How does a small protein grip a surface that mixes oily side chains with acidic ones? Covering the oily parts displaces water favorably, but burying an acid is costly unless it gains a polar partner. That is the problem posed by this site on a nucleotidyltransferase domain-containing protein from Bacteroidales.

The target sequence: MRHQQVINQIRQLLKRVVPEAEVILYGSQARGDAQNESDIDLLILINDKVLTPEYEHTIIRALYELEVASGVIISPIIMSHQQWNNRPFHTPFSINIMNEGVIL

The starting binder, a nanobody: QVQLQESGGGLVQAGGSLRLSCAASGTIIQFQPMGWYRQAPGKQREWVAGITSTGYTEYADFVKGRFTISRDNAKNTVFLQMNSLKPEDTAVYYCNRGAYGTPRRRGPWGKGTQVTVSS

A model of the two together, with the target as the first chain:
């Protein structure tokens, strides 16, 4: 898995910032076909019923600072478990997560 | 798998306004942080403004309250309202993923939309 050191840093960071969140790695990093310039794609599921802009900003800003330090692009998607569970099934995104997602 | 199409550019006199649009296709764009970037002739592409999926906004210092980023998640569209335009704002404007910072993403980039501000 390319960028394993950065992925480990993401795991540690998110345990501090959002300790109850479920963090799912997906995309080329999870499939194992990542190139050196490939993004690290993350789905972050929080336990709160509502994702506030301030809470979202806090998480994204922390990940952005790691992106700057590492030089690796980190592409987060953040939603509640409720949002994830209520979305339409059978979208390409949902199918990719279900088939290839790796819990961090 | 995301396709981005910028529009709304044009020729405008200093002090004028333009509204740029970014149409996105893809099932997850409404959940992603998005940004506007620009590239003037002979310069590197630079970040202009960003917006998170919930609507939290950030701006580069050089906009100084002149630009407003917004989004309509139901239509997968991001906007940039540009007021009090200056000749220094002349550039090709692009949208892409990323609400913050330096444009490190290698692509794909759209064709962009040209903004030309005459004095």
């Amino acid at each position: 898995m390319r960028h394993q050191q950065v992925i480990n840093q993401i795991r540690q960071l998110l345990k501090r910032v959002v300790p109850e969140a479920e963090v799912i790695l997906y995309g080329s990093q999870a499939r194992g076909d990542a190139q050196n310039e490939s993004d690290i794609d993350l789905l972050i599921l929080i336990n709160d019923k509502v994702l506030t802009p301030e809470y979202e900003h806090t998480i994204i800003r922390a990940l952005y600072e790691l992106e700057v330090a590492s030089g690796v692009i980190i592409s987060p998607i953040i939603m509640s478990h409720q949002q994830w569970n209520n979305r339409p099934f059978h979208t390409p995104f949902s199918i990719n997560i279900m088939n290839e997602g790796v819990i961090l | 798998q995301v396709q981005l199409q910028e529009s709304g550019g044009g020729l405008v006199q200093a002090g004028g306004s333009l509204r740029l649009s970014c149409a996105a296709s893809g099932t997850i764009i409404q959940f992603q942080p998005m940004g506007w970037y620009r590239q003037a002739p002979g310069k590197q592409r630079e970040w202009v403004a960003g917006i998170t999926s919930t609507g939290y906004t950030e701006y580069a210092d050089f906009v100084k309250g002149r630009f407003t980023i917004s989004r309509d998640n139901a239509k997968n569209t991001v906007f940039l309202q540009m007021n009090s335009l200056k000749p220094e704002d002349t550039a090709v404007y692009y949208c892409n993923r990323g609400a913050y910072g330096t444009p490190r993403r290698r692509g794909p980039w759209g064709k962009g939309t040209q903004v030309t501000v005459s004095s």

Numbering is sequential along each chain, with no antibody scheme; CDR1, CDR2 and CDR3 are the nanobody's binding loops. All structures and binding outcomes here come from a model, and none is measured. Each variant mutates the incumbent, the best design so far, and is compared with it. Mutations carry forward only when a variant becomes the incumbent.

## Position 106

Q: Binder Arg106, in CDR3, rests against target Glu37. What does arginine 106 to lysine do?

A: It is predicted to improve binding, and becomes the incumbent. Lysine keeps the contact and the positive charge. Binder Arg104 takes over Arg105's salt bridge to target Asp39, and binder Pro33 meets target Ile60, so the benefit may be indirect.

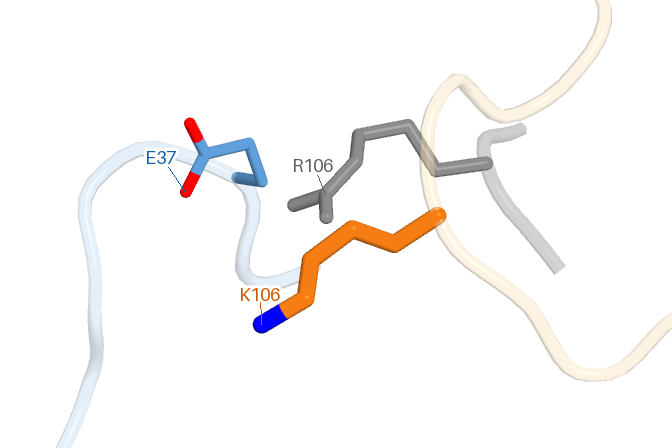
Arginine 106 to lysine beside target Glu37, with the old side chain gray, the new one orange and target residues blue. These views use one predicted model apiece and draw its polar contacts as dashes; the discussion ignores those that don't recur across predictions.

## Position 56

Q: In CDR2, binder Tyr56 lies against target Pro53 and His57. How does tyrosine 56 to aspartate fare?

A: This variant is less likely to bind, by the model. Aspartate only grazes Pro53 and loses His57, probably because a short, charged group cannot cover them as a broad ring does.

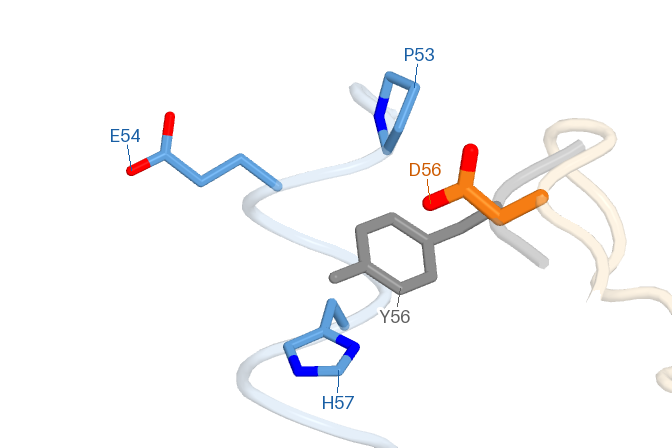
Tyrosine 56 to aspartate, with target Pro53, Glu54 and His57.

## Positions 28, 102 and 103

Q: Binder Ile28 touches target Ile77 and Phe93, binder Thr102 hydrogen-bonds to target Glu67 and touches Ile73, and binder Pro103 has no lasting contact. What about isoleucine 28 to leucine, threonine 102 to glycine and proline 103 to leucine?

A: Together they are predicted to impair binding. Leu103 reaches target Glu67, Gly71, Val72 and Ile73, but Leu28 disengages and Gly102 lacks the hydrogen bond. The losses may outweigh the gain.

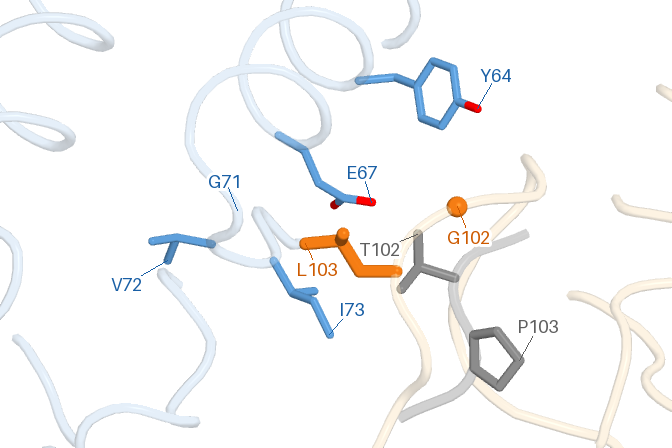
Proline 103 to leucine and threonine 102 to glycine near target Tyr64, Glu67 and Ile73, with the old binder overlaid on the new pose.

## Position 54

Q: Binder Thr54 hydrogen-bonds to target Glu56 and touches Leu51 and Pro53. What happens with threonine 54 to histidine?

A: The mutation is predicted to impair binding. Histidine keeps those contacts, leaving the result largely unexplained, although binder Ile28 loses target Ile77.

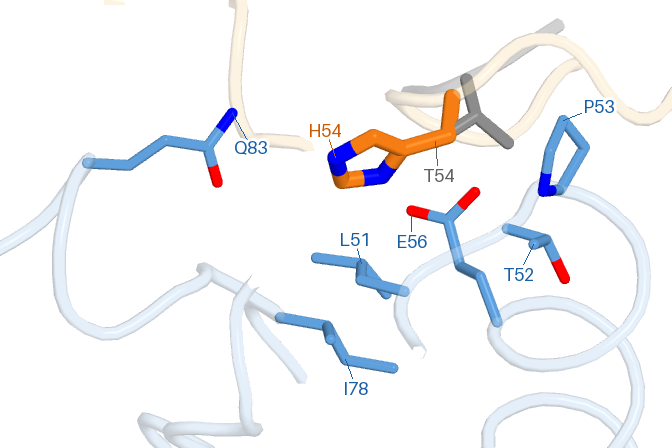
Threonine 54 to histidine, with target Leu51, Pro53 and Glu56.

## Positions 56 and 97

Q: Binder Tyr56 covers target Pro53 and His57, while binder Arg97 forms salt bridges with target Asp39 and Asp41. What follows from tyrosine 56 to alanine and arginine 97 to glutamate?

A: By the model, this variant is far less likely to bind. Ala56 loses contact, and Glu97 trades the bridges for a hydrogen bond to target Ser75. Lost packing and an acid near acids could both contribute.

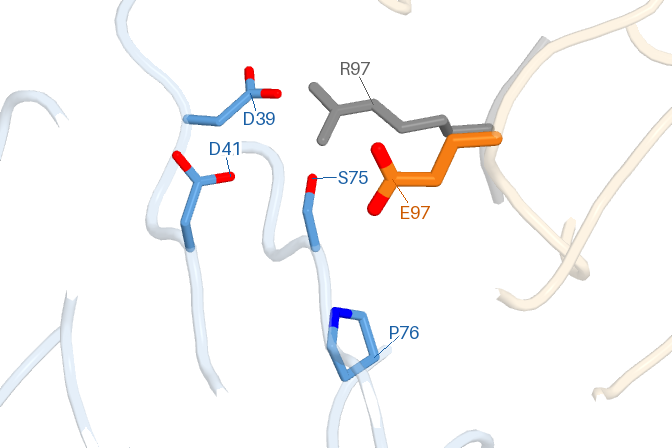
Arginine 97 to glutamate, with target Asp39, Asp41 and Ser75.

## Positions 33 and 97

Q: Binder Pro33 touches target Ile60, and binder Arg97 pairs with the target's aspartates. How do proline 33 to glutamate and arginine 97 to tyrosine fare?

A: They are predicted to impair binding severely. Glu33 puts a charge against oily Ile60, Tyr97 finds no stable partner, and binder Ile28 loses its contacts. Arg97's charge probably matters, though neither variant replacing it isolates the effect.

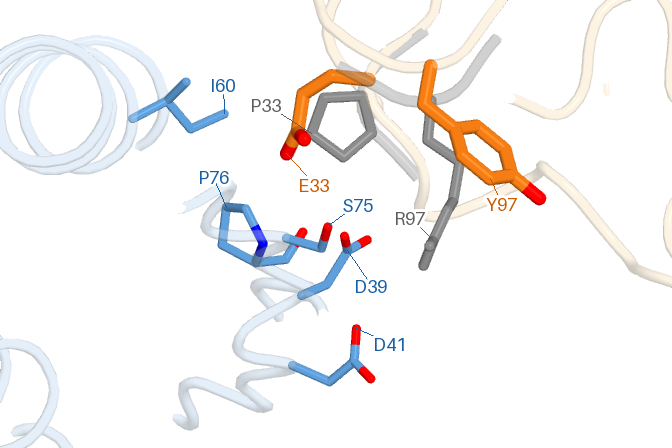
Proline 33 to glutamate and arginine 97 to tyrosine, with target Asp39, Asp41 and Ile60.

## Positions 31 and 102

Q: Binder Phe31 sits on target Met79, and binder Thr102 contacts target Glu67 and Ile73. What about phenylalanine 31 to leucine with threonine 102 to phenylalanine?

A: Binding is less likely, by the model. Leu31 adds target Ile77 and Phe93, while Phe102 leaves Glu67 and Ile73 for Tyr64. Binder Arg105 replaces Arg104 at target Asp39. The contacts single out no cause.

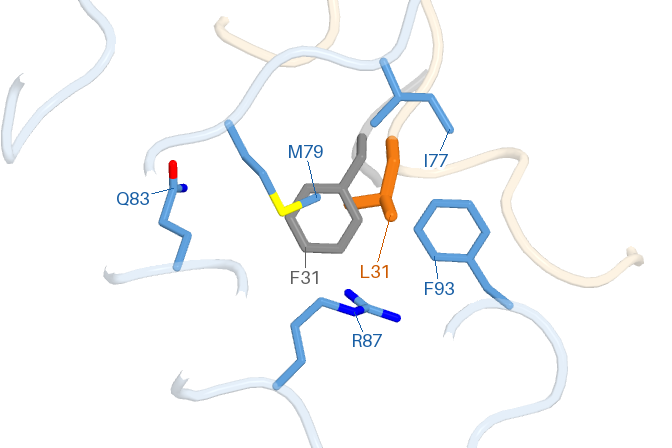
Phenylalanine 31 to leucine, with target Ile77, Met79 and Phe93.

## Positions 56 and 104

Q: Binder Tyr56 covers target Pro53 and His57; binder Arg104 engages target Asp39, Ile73 and Ser75. What do tyrosine 56 to arginine and arginine 104 to glutamine do?

A: The pair is predicted to impair binding greatly. Arg56 keeps only His57, and Gln104 disengages. Since binder Arg105 picks up Asp39, lost packing may matter more than lost charge.

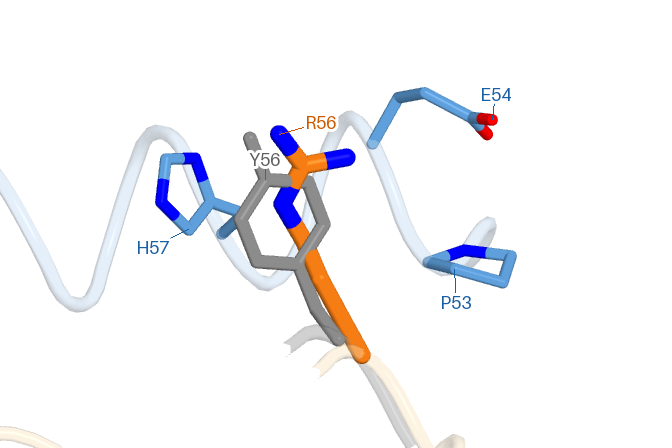
Tyrosine 56 to arginine, with target Pro53, Glu54 and His57.

## Position 53

Q: Binder Ser53 hydrogen-bonds to target Glu56 through both backbone and side chain. What does serine 53 to methionine do?

A: It makes binding less likely, by the model. Only the backbone bond survives, suggesting that the small hydroxyl helps satisfy this acid.

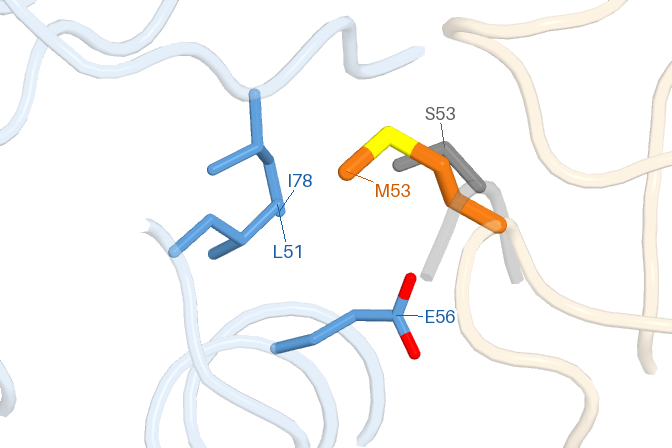
Serine 53 to methionine, with target Leu51, Glu56 and Ile78.

## Positions 31, 100 and 102

Q: Binder Tyr100 hydrogen-bonds to target His57 and lies along Ile60, Arg61 and Tyr64. Binder Phe31 touches target Met79, and binder Thr102 bonds to target Glu67. What about phenylalanine 31 to valine, tyrosine 100 to leucine and threonine 102 to serine?

A: Predicted binding is about the same, and the incumbent stays. Val31 touches Ile77 and Met79, Leu100 keeps the packing except at His57, and Ser102 just brushes Glu67. Binder Glu58 now engages target His57 and Arg61, perhaps compensating.

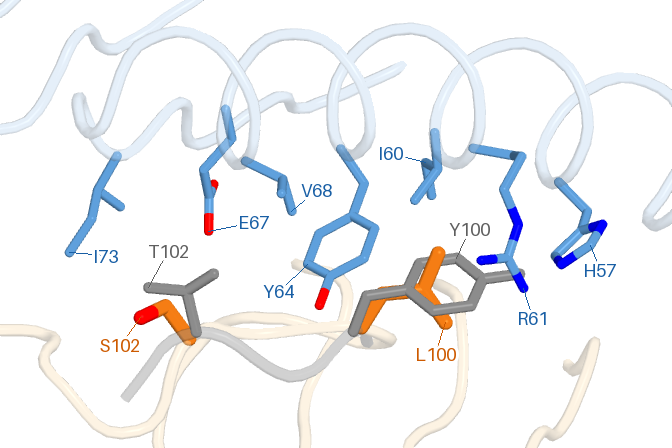
Tyrosine 100 to leucine and threonine 102 to serine, with target His57, Ile60, Arg61, Tyr64 and Glu67.

## Positions 56 and 100

Q: Binder Tyr56 and Tyr100 together cover the target helix from Pro53 to Tyr64. How do tyrosine 56 to leucine and tyrosine 100 to lysine fare?

A: They are predicted to impair binding. Leu56 preserves the Pro53 and His57 contacts, but Lys100 packs only against Tyr64 and sits near target Arg61. Repulsion between positive charges is a plausible cause.

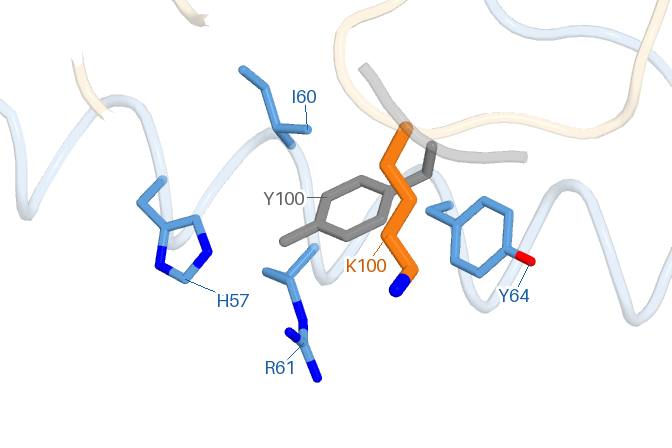
Tyrosine 100 to lysine, with target His57, Ile60, Arg61 and Tyr64.

## Position 31

Q: Binder Phe31, in CDR1, rests on target Met79. What happens with phenylalanine 31 to tryptophan?

A: The variant is about as likely to bind, by the model, so the incumbent remains. The larger ring also reaches target Ile77 and Gln83, but this spot seems to tolerate bulk without rewarding it.

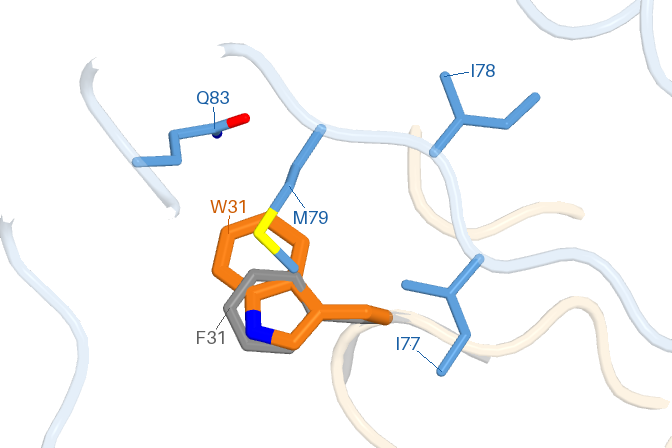
Phenylalanine 31 to tryptophan, with target Ile77, Met79 and Gln83.

## Positions 99, 103 and 104

Q: Binder Ala99 and Pro103 lack lasting contacts, while binder Arg104 engages target Asp39, Ile73 and Ser75. What about alanine 99 to methionine, proline 103 to leucine and arginine 104 to isoleucine?

A: The trio is predicted to improve binding and becomes the incumbent. Met99 meets target Ile60, and Leu103 covers target Glu67, Gly71, Val72 and Ile73. Ile104 makes little contact, but binder Arg105 takes over Asp39. Added hydrophobic packing probably helps, though the credit cannot be divided.

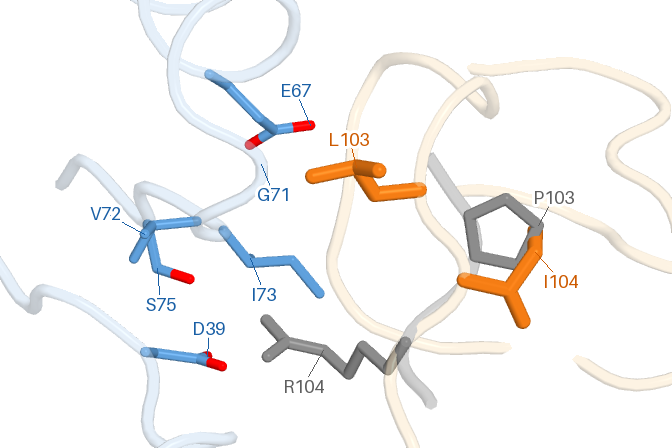
Proline 103 to leucine and arginine 104 to isoleucine, with target Asp39, Glu67, Val72 and Ile73.

## Positions 58 and 102

Q: Binder Glu58 grazes target His57, and binder Thr102 now hydrogen-bonds to target Tyr64 and touches Val68. What do glutamate 58 to aspartate and threonine 102 to glycine do?

A: Binding becomes more likely, by the model, and both mutations join the incumbent. Asp58 has no stable contact, while Gly102 bonds to Tyr64 through its backbone. Binder Phe31 gains target Ile77, and binder Arg97 loses target Asp41. These shifts offer no clear explanation.

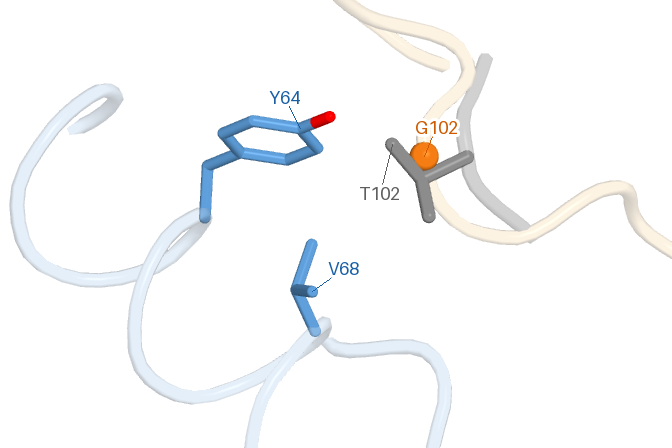
Threonine 102 to glycine, with target Tyr64 and Val68.

## Positions 56 and 105

Q: Binder Tyr56 covers target Pro53 and His57; binder Arg105 pairs with target Asp39 and touches Ile73. What follows from tyrosine 56 to histidine and arginine 105 to lysine?

A: This variant is predicted to impair binding sharply. Lys105 keeps both contacts, whereas His56 loses Pro53. That points toward position 56, without proving it.

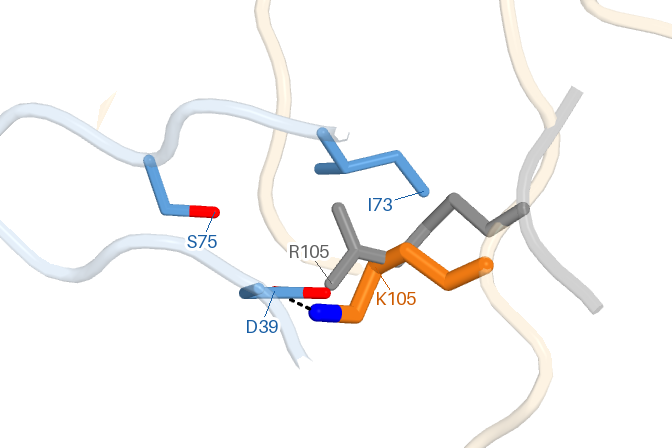
Arginine 105 to lysine, with target Asp39, Ile73 and Ser75.

## Positions 27 and 103

Q: Binder Thr27 now has no lasting contact, while binder Leu103 covers target Glu67, Gly71, Val72 and Ile73. How do threonine 27 to isoleucine and leucine 103 to glycine fare?

A: By the model, the pair is less likely to bind. Neither new residue engages, and binder Ile28 and Gly102 lose their partners. Removing leucine's packing is a likely contributor.

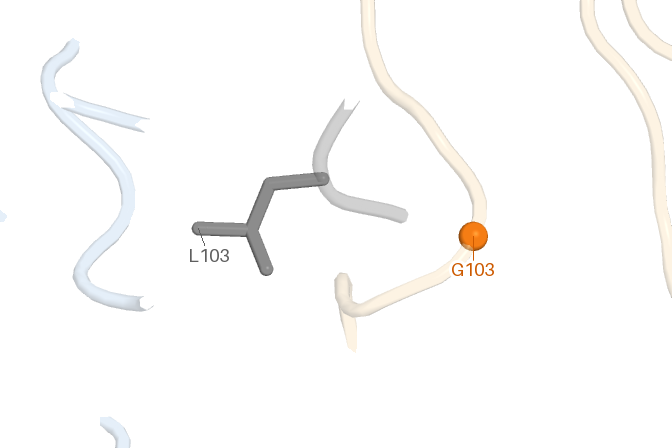
Leucine 103 to glycine, with the old binder overlaid on the new pose and no target residue near enough to draw.

## Position 33

Q: Binder Pro33 touches target Ile60. What does proline 33 to leucine do?

A: It is predicted to impair binding. Leucine keeps Ile60 and adds target Pro76, but binder Ile28 loses target Ile77 and binder Tyr56 loses target Pro53. Proline's compact, rigid ring may help seat the loops.

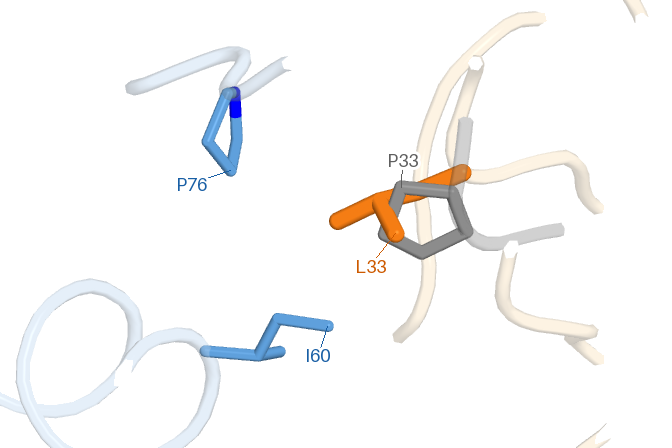
Proline 33 to leucine, with target Ile60 and Pro76.

## What this target wants

The best design overall carries Asp58, Met99, Gly102, Leu103, Ile104 and Lys106. By the model, it is far more likely to bind than the start, and its interface is confidently predicted.

Its sequence: QVQLQESGGGLVQAGGSLRLSCAASGTIIQFQPMGWYRQAPGKQREWVAGITSTGYTDYADFVKGRFTISRDNAKNTVFLQMNSLKPEDTAVYYCNRGMYGGLIRKGPWGKGTQVTVSS

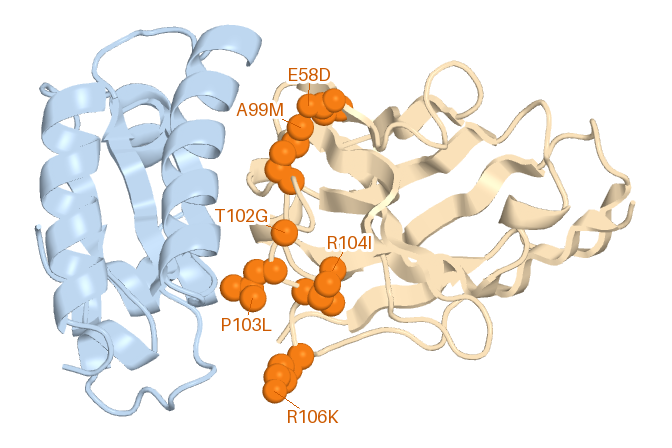
The final complex, with the target pale blue, the binder pale orange and side chains that differ from the start as orange spheres.

The predictions favor small hydroxyl residues at binder positions 52 to 54, hydrogen-bonding to target Glu56, with binder Tyr56 covering target Pro53 and His57. Positive side chains at binder 97 and 105 suit target Asp39, and lysine at 106 suits target Glu37.

Elsewhere they favor hydrophobic packing: binder Ile28 and Phe31 on the target's Ile77, Met79 and Phe93 patch, binder Pro33 and Met99 on target Ile60, and binder Leu103 beside target Val72 and Ile73. Binder Tyr100 and the Gly102 backbone hold target Tyr64.

They disfavor an acid at binder 56 and bulkier residues at 33, 53 or 54. From combined mutations, they also caution against removing the charge at 97 or placing a positive one at 100, near target Arg61.